# Substitutions in a minibinder against a phage protein

A tyrosine on one strand of the target, a phage protein, offered a distinctive landmark: a broad aromatic ring tipped with a hydroxyl. The site also included a loop with adjacent prolines, a glycine-rich loop and several basic side chains. Every verdict on binding here came from computed scores on modelled structures, not from experiments.

Target sequence (possibly one domain of the protein): MITIQAAIDMATEEGFTITTDYKVSNGISRPPRKVFHVKHKKSGNTVTVRQVYGGSKTWEANGDRGTRAQMIVDAMRQIKRELNEVWGA

Starting 81-residue minibinder: SLSRRERLVRFLRERGVKKAEYIADAFEQLVDDEDGEISLTEEFFKVIYEWAVNKLGHSKAEARRIVRLLKEFLAILRAEQ

Predicted structure:
């Protein structure tokens, strides 16, 4: 299992930025939750990952769930796949 | 014994806070660190304040009081470690 610091270091080395934000739903039945944005600096491609409601340390994006560190890695892989598809590599 | 969420609901209700369960849900959603990550920030409290005012219908004065009470509750939790 990768640590959050290792995931952040990997992202930085590979030209990604990680920023945090908060998301508020339209109703009161769901609390605010943290989100983070994994952005590839050169392309601008971004994956946004959201806390799972009621989960203390579980995050979700695009139908996948995991720790914050795992979701950073998965987001980078997704963006790399998208970039490769554009270039035909 | 009571969960942290239940303790917070009780703490807030005893101090006259309406809709305490929604505040406690927000606290529990946002409070935990992962893998040694950063503890709660002023941004967390700002989000709770704004949500209390804009969504829960609290006055600004009550939302400021709620933020103060959350900080007191955190201090209690830290003292128990």
């Amino acid at each position: 299992m990768i640590t959050i610091q290792a995931a952040i270091d990997m992202a930085t080395e590979e030209g990604f930025t990680i920023t945090t934000d908060y998301k508020v739903s339209n109703g009161i039945s769901r609390p605010p939750r943290k989100v983070f944005h994994v952005k590839h600096k050169k392309s601008g491609n971004t994956v946004t990952v959201r806390q799972v409601y009621g989960g203390s340390k579980t995050w979700e994006a695009n139908g996948d769930r995991g720790t914050r560190a795992q979701m950073i890695v998965d987001a980078m892989r997704q963006i790399k796949r998208e970039l490769n598809e554009v270039w035909g590599a | 014994s009571l969960s942290r969420r239940e303790r917070l609901v009780r703490f807030l209700r005893e101090r006259g806070v309406k809709k305490a369960e929604y505040i406690a849900d927000a606290f529990e959603q946002l409070v935990d660190d992962e893998d040694g990550e950063i503890s709660l920030t002023e941004e967390f409290f700002k989000v709770i304040y704004e949500w209390a005012v804009n969504k829960l219908g609290h006055s600004k004065a009550e939302a400021r009081r709620i933020v103060r009470l959350l900080k007191e509750f955190l201090a209690i939790l830290r003292a128990e470690q």

In the starting model, binder helix 2 placed Gln29 among target Pro31, Arg33, Gln51 and Tyr53, and Leu30 against target Tyr22, Pro32 and Arg33. The binder's own Tyr22, also on helix 2, touched target Ile28. Helix 3 supplied Glu43, Val47, Trp51, Lys55 and Leu56, while Glu34, in the connecting loop, reached target Arg68.

A script chose the substitutions, all in the binder. Each candidate was built from and compared with the baseline, the best design up to that point. Only a superior candidate replaced it.

## D25A, Q29I, D32S

The candidate with D25A, Q29I and D32S was far inferior by the score. No reliable pose emerged. Binder Asp25 and Asp32 had only grazed the target, but Gln29 had hydrogen-bonded to target Gln51 and the backbone of Val52 and Gly54. Isoleucine has no polar side-chain group, making Q29I the likeliest culprit.

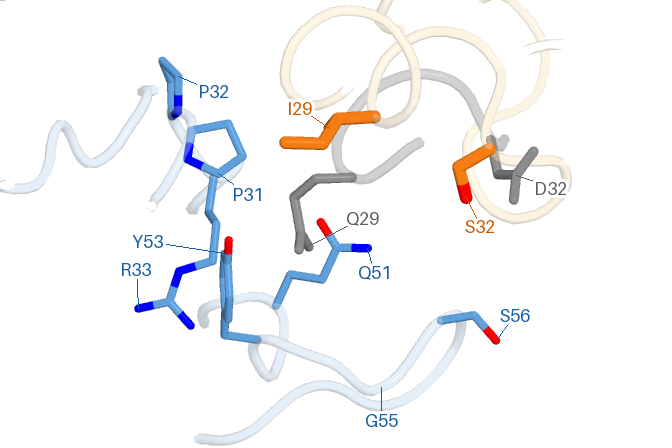
Q29I and D32S near target Pro31, Arg33, Gln51 and Tyr53, with old side chains gray, new ones orange and target residues blue. Throughout, dashed lines are the polar contacts of just the one model drawn; a bond that most other predictions lack is treated as absent in the text.

## E43R, K55N, A61S

Combining E43R, K55N and A61S gave a design superior by the score, which became the baseline. On helix 3, Lys55 had rested against target Val24, whereas Asn55 hydrogen-bonded to the backbone of target Ser25 and Gly27. A short amide suits such accessible loop backbone. Arg43 still touched target Tyr22 and added a salt bridge to Asp21, and binder Trp51 gained target Ile28. Position 61, on helix 4, made no lasting contact. Either new polar interaction could have helped.

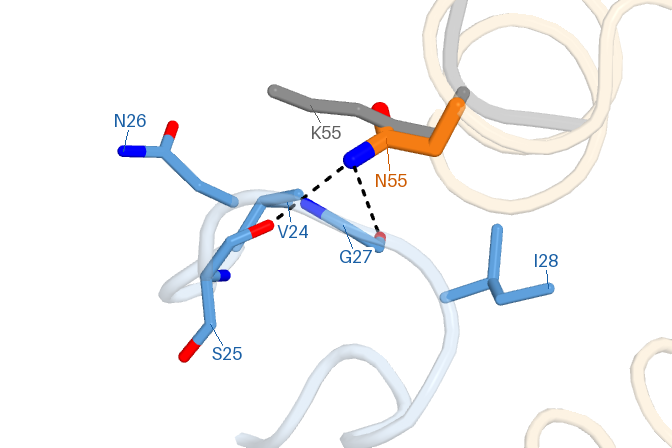
K55N beside target Val24, Ser25, Gly27 and Ile28.

## L30F, V47I, N55S

L30F, V47I and N55S scored as far inferior. The complex could not be modelled with confidence. Binder Leu30 and Val47 had both leaned on target Tyr22 and Pro32, so enlarging them together may have crowded that patch. Serine also removed the Asn55 amide.

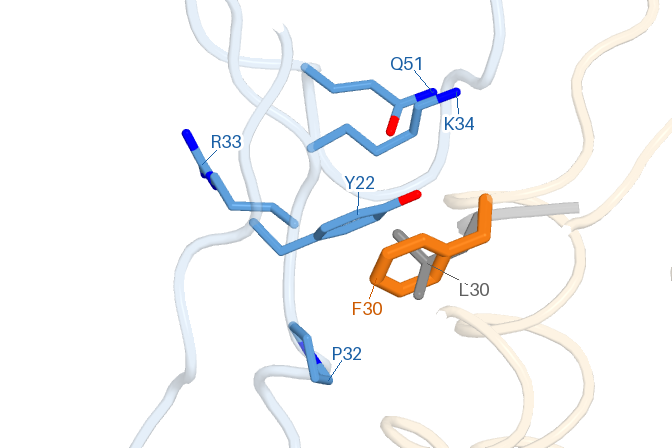
L30F near target Tyr22, Pro32 and Arg33.

## L30Q, R43Q, L56K

By the score, L30Q, R43Q and L56K made a far inferior candidate. Its placement was uncertain. Polar side chains replaced the leucines that had covered target Pro32 and Ile28, plausibly a poor match for those nonpolar surfaces. Gln43 also lacked the charge to pair with target Asp21.

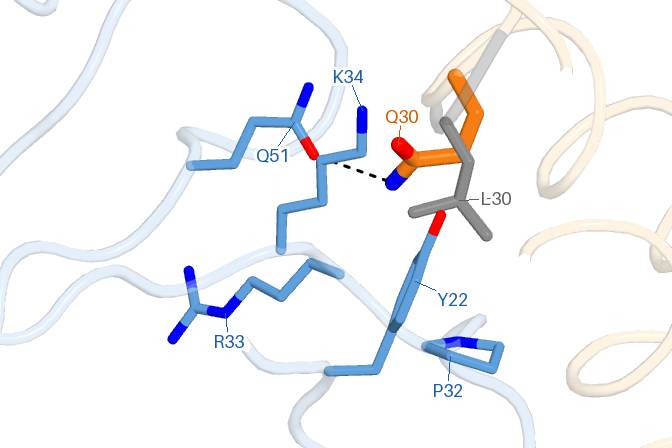
L30Q near target Tyr22, Pro32 and Arg33.

## V9I, Y22I, Q29M

With V9I, Y22I and Q29M, the design was far inferior by the score. Met29 kept glutamine's packing partners and main-chain bond to target Gln51, but lost the side-chain hydrogen bonds, suggesting that filling the space was not enough. Binder Ile22 touched target Ser29 instead of Ile28, and binder Trp51 lost Ile28 too. Position 9, on helix 1, stayed out of the interface.

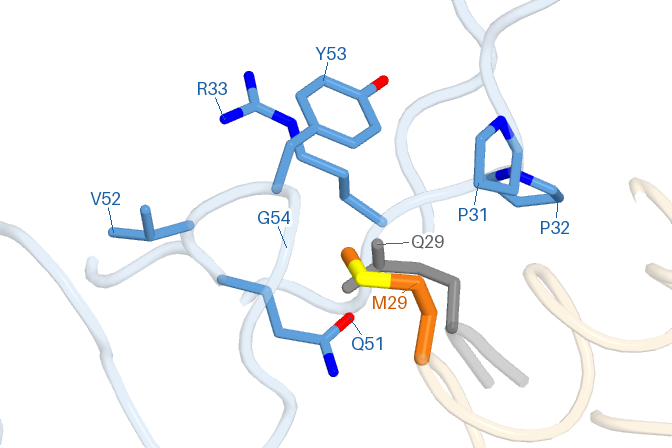
Q29M among target Pro31, Arg33, Gln51 and Tyr53.

## Y22W, E34Y, N55S

The score rated Y22W, E34Y and N55S far inferior. Binder Trp22 retained target Ile28, though Trp51 lost it. Tyr34 lay against target Arg68 without glutamate's hydrogen bond to its backbone, and Ser55 merely brushed the loop that Asn55 had bonded. The missing polar contacts were a plausible cause.

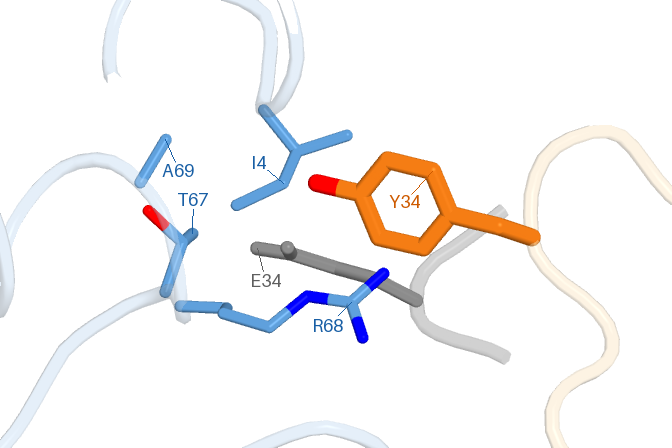
E34Y beside target Thr67, Arg68 and Ala69.

## L30I, E34S, T41S

L30I, E34S and T41S proved inferior by the score. Ile30 kept leucine's neighbours but touched target Lys34 without the earlier backbone hydrogen bond. Ser34, short and uncharged, scarcely reached target Arg68, and loop residue Ser41 only skimmed target Tyr22. Binder Gln29 also lost its bond to target Gly55, so several small losses may have added up.

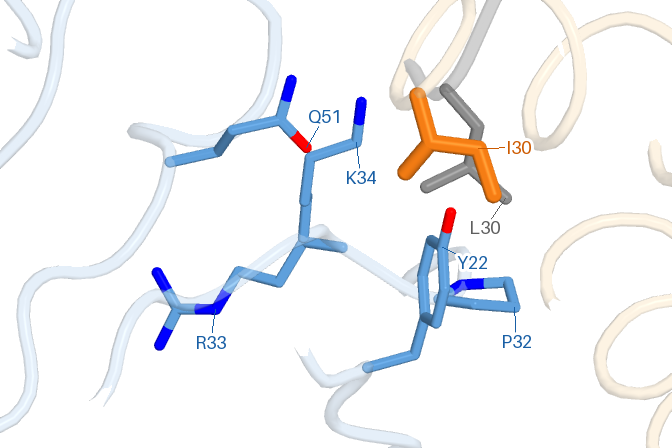
L30I near target Tyr22, Pro32, Arg33 and Lys34.

## L30W, R43H, F44M

The candidate carrying L30W, R43H and F44M scored as far inferior. Trp30 kept leucine's packing partners and hydrogen-bonded to the backbone of target Pro32. On helix 3, Met44 met target Lys34, where Phe44 had only grazed target Tyr22. His43 lost the salt bridge to target Asp21, and binder Gln29 its bond to Gly55. This mix of gains and losses did not clearly explain so large a drop.

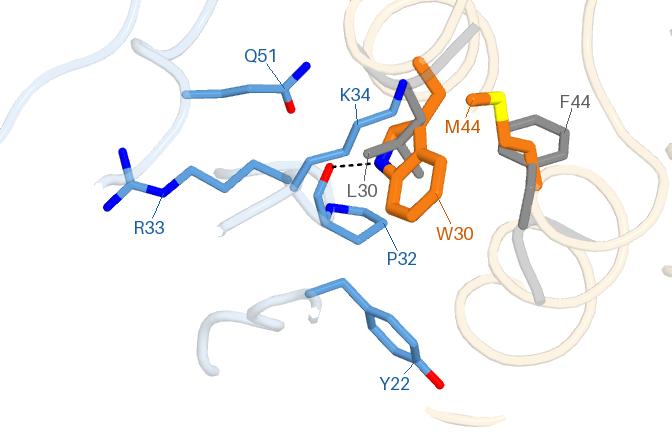
L30W and F44M near target Tyr22, Pro32 and Lys34.

## Y22V, L30A, E34T

Introducing Y22V, L30A and E34T left the design far inferior by the score. No dependable binding mode was found. All three side chains shrank, which probably withdrew support from target Ile28, the Tyr22 and Pro32 patch, and Arg68 at once.

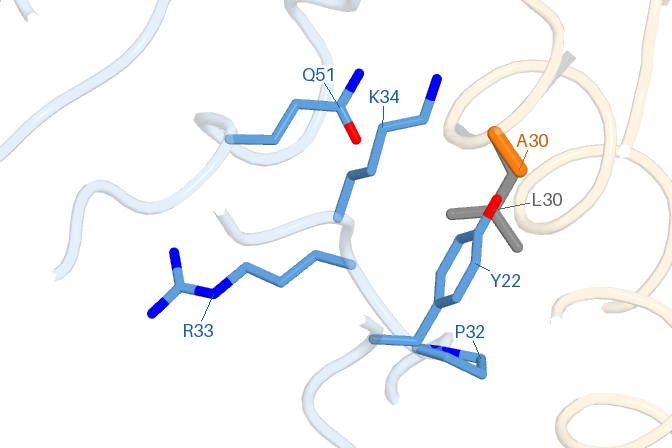
L30A near target Tyr22, Pro32 and Arg33.

## D32T, R43E, N55S

D32T, R43E and N55S yielded an inferior score. Thr32, in the binder's loop, gained a backbone hydrogen bond to target Lys34. Glu43 stayed against target Tyr22 but gave up the Asp21 salt bridge, and Ser55 lost the bonds to target Ser25 and Gly27. Serine was perhaps too short to stand in for asparagine, though its effect was not isolated.

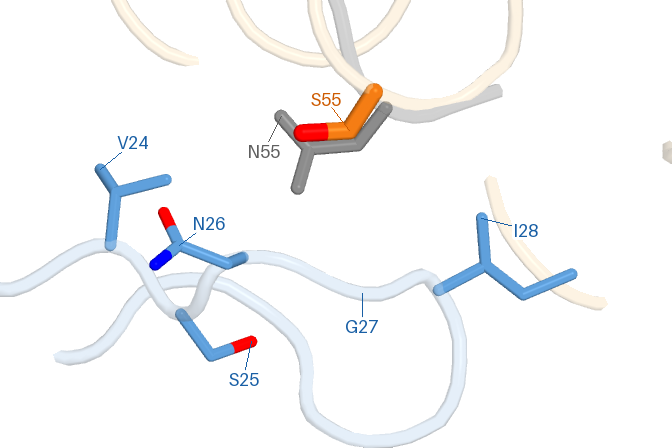
N55S beside target Ser25, Gly27 and Ile28.

## Q29Y, L30Y, V47I

The score put Q29Y, L30Y and V47I down as far inferior. The binder shifted on the target. Tyr29 bonded to the backbone of target Lys34 and Gln51 but abandoned glutamine's bonds to the glycine-rich loop. Tyr30 bonded to the backbone of target Pro32, and Ile47 kept valine's partners. Binder Tyr22 and Trp51 both left target Ile28, suggesting that the added rings fitted only by displacing other contacts.

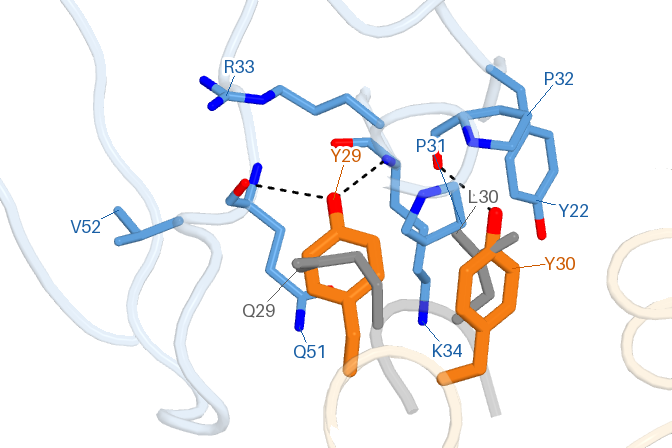
Q29Y and L30Y near target Tyr22, Pro31, Pro32, Lys34 and Gln51.

## Q29M, A52L, H58Y

Together, Q29M, A52L and H58Y were far inferior by the score. The prediction gave no trustworthy pose. Binder Ala52, on helix 3, and His58, in the following loop, had made no persistent target contact. That pointed to the missing Gln29 amide, although effects on the binder's fold could not be excluded.

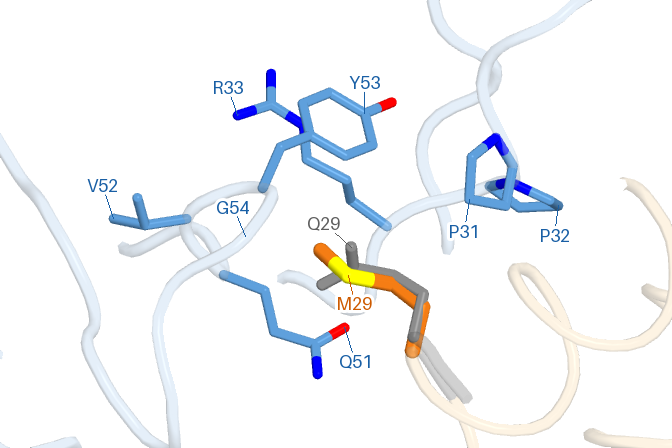
Q29M near target Gln51, Val52, Tyr53 and Gly54.

## Q29M, R43E, H58F

A far inferior score followed Q29M, R43E and H58F. Met29 filled glutamine's place without its side-chain hydrogen bonds, Glu43 lost target Asp21, and Phe58 remained clear of the target. Binder Asp32 and Asp33 gained salt bridges to target Arg68 and Lys57, which apparently did not make up for the losses.

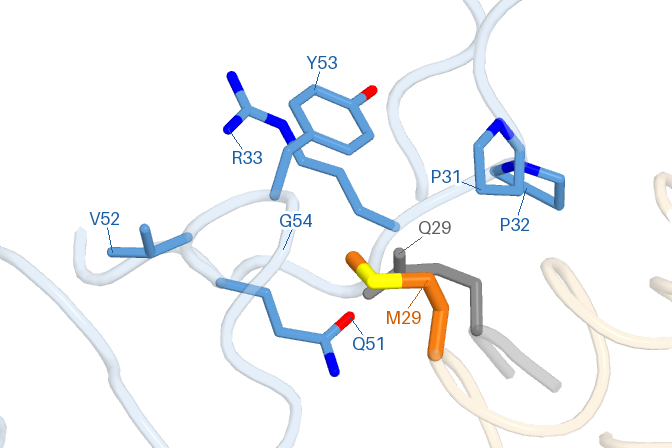
Q29M among target Pro31, Arg33, Gln51 and Gly54.

## Q29K, L30A, N55K

Substituting Q29K, L30A and N55K produced a design far inferior by the score. Its docking was unresolved. The binder lost both amides that had bonded to target loop backbone, along with most of the Leu30 side chain. Lys29 may also have been repelled by target Arg33.

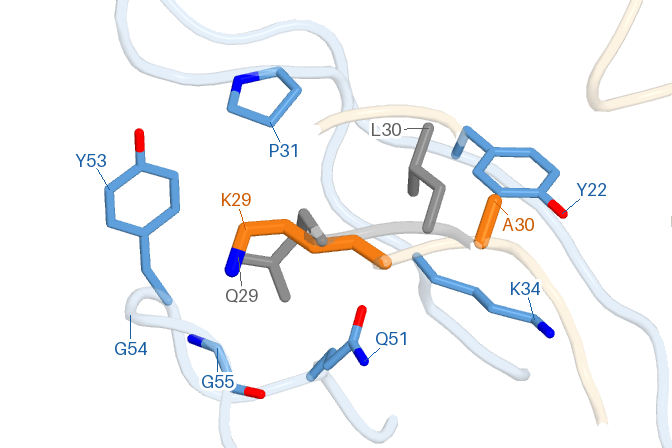
Q29K and L30A near target Tyr22, Pro31, Gln51 and Tyr53.

## D25P, E34L, W51Y

D25P, E34L and W51Y came out far inferior by the score. No credible complex was predicted. Binder Trp51 had spanned target Ile28, Pro31 and Pro32, a surface that tyrosine would cover less fully. Pro25 could also have distorted helix 2, and Leu34 offered no polar group to target Arg68.

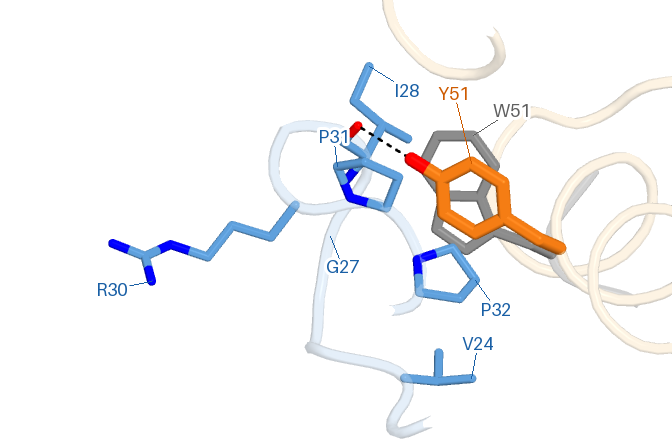
W51Y near target Ile28, Pro31 and Pro32.

## E28I, Q29E, L56I

With E28I, Q29E and L56I, the score was far inferior. The binder had no well-defined position. Glutamate matches glutamine's shape but cannot donate hydrogen bonds to backbone carbonyls, a possible explanation. Glu28, on helix 2, had only skimmed target Ser56, while Ile56 altered the side chain that had met target Ile28.

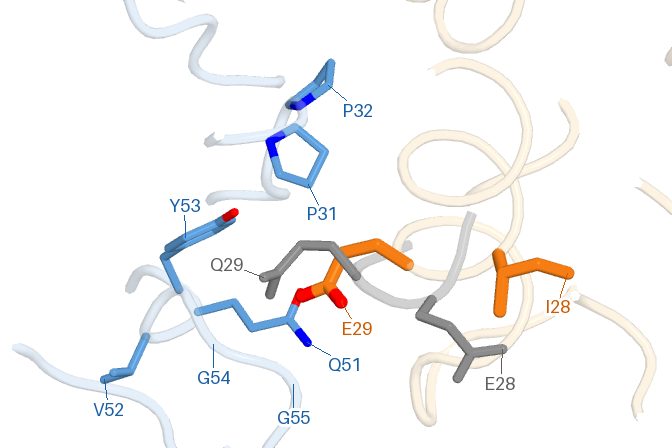
Q29E and E28I near target Gln51, Val52, Gly54 and Gly55.

## Y22L, E28D, L56F

The combination of Y22L, E28D and L56F was far inferior by the score. The model did not settle on a pose. Binder Tyr22 and Leu56 had both contacted target Ile28, so exchanging their aromatic and aliphatic characters may have spoiled the fit. E28D shortened a marginal contact residue.

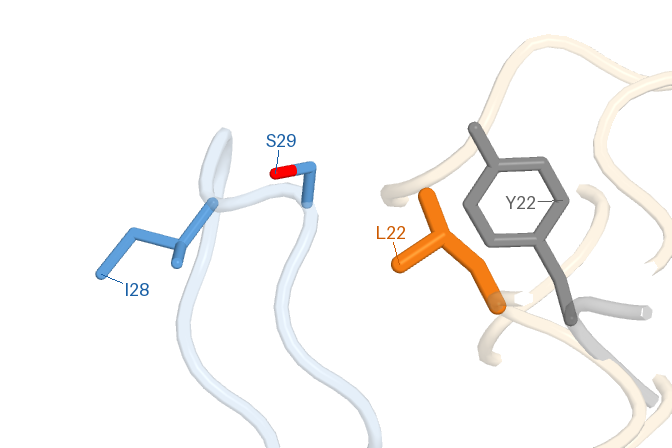
Y22L beside target Ile28 and Ser29.

## E28L, L30V, E34T

E28L, L30V and E34T made the candidate far inferior by the score. The modelled arrangement was unreliable. Valine is shorter than leucine and less comfortable in a helix, so it may have underfilled the space beside target Tyr22 and Pro32. Threonine removed the acid facing target Arg68, and Leu28 removed another at the interface edge.

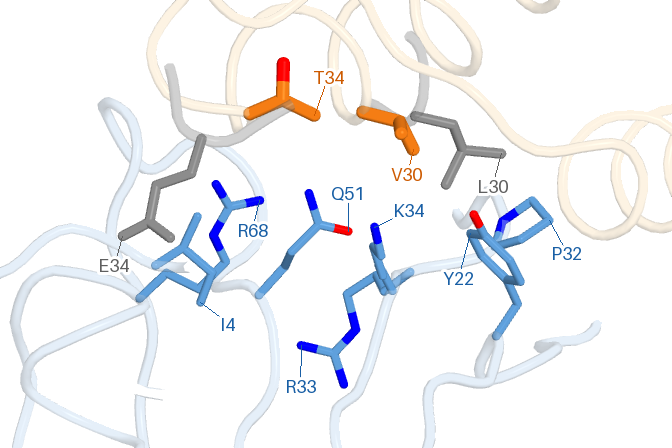
L30V and E34T near target Tyr22, Pro32 and Arg68.

## R43E, F44D, F45L

The candidate with R43E, F44D and F45L was far superior by the score and became the baseline. Phe44 had hardly reached target Tyr22. Asp44 hydrogen-bonded to it through both backbone and side chain, and formed a salt bridge with target Lys34. Glu43 kept target Tyr22 but lost Asp21, and Leu45, also on helix 3, made no lasting contact.

Elsewhere, binder Asp25 settled against target Pro31, Val31 made a backbone bond to Ser56, and Asp32 paired with Arg68, while binder Leu30 lost its bond to Lys34. Since R43E had also appeared in inferior candidates, F44D was the most plausible source of the gain, though it was never tested alone.

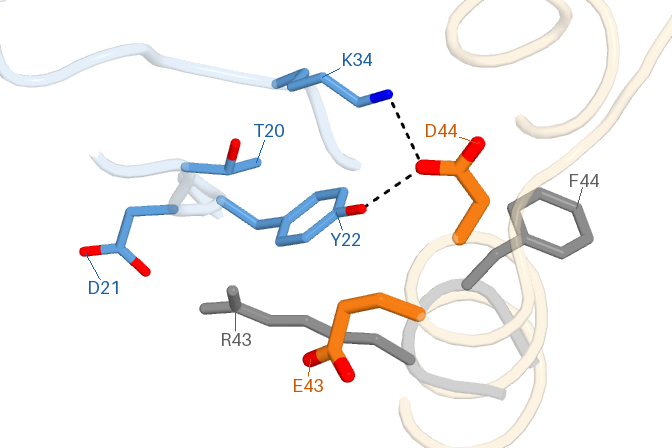
R43E and F44D near target Asp21, Tyr22 and Lys34.

## The resulting design

The best design overall carried K55N, A61S, F44D and F45L, with position 43 back at its original glutamate. It was far superior to the start by the score, and its interface was predicted with confidence.

Final sequence: SLSRRERLVRFLRERGVKKAEYIADAFEQLVDDEDGEISLTEEDLKVIYEWAVNNLGHSKSEARRIVRLLKEFLAILRAEQ

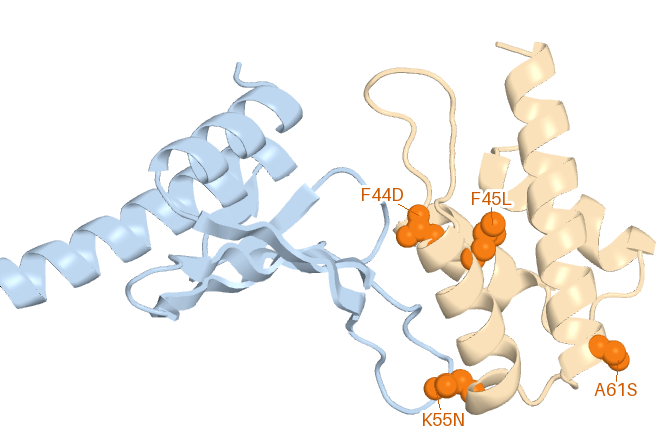
The whole final complex, with the target pale blue, the binder pale orange and side chains that differ from the start as orange spheres.

## What the target wants from a binder

Because substitutions came in groups, these preferences are inferences. The predictions favored amides facing the target's loops: binder Gln29 for target Gln51 and the backbone of Val52, Gly54 and Gly55, and Asn55 for the backbone of Ser25 and Gly27. Every candidate that replaced either amide was inferior.

They also favored keeping the shapes of the hydrophobic contacts. Binder Leu30 and Val47 met target Tyr22, Trp51 covered the proline pair, and binder Tyr22, Trp51 and Leu56 gathered around target Ile28.

Acids suited the basic residues. In the final model, binder Asp44 bridged target Tyr22 and Lys34, Asp32 and Glu34 paired with Arg68, and Asp33 with Lys57. The salt bridge from position 43 to target Asp21 was dispensable.

The predictions argued against losing the Gln29 amide, resizing Leu30, shortening Asn55 to serine, neutralizing Glu34 or reshaping the side chains around target Ile28. Extra bulk did not improve predicted binding, whereas both superior candidates added polar contacts and left the main hydrophobic contact residues unchanged.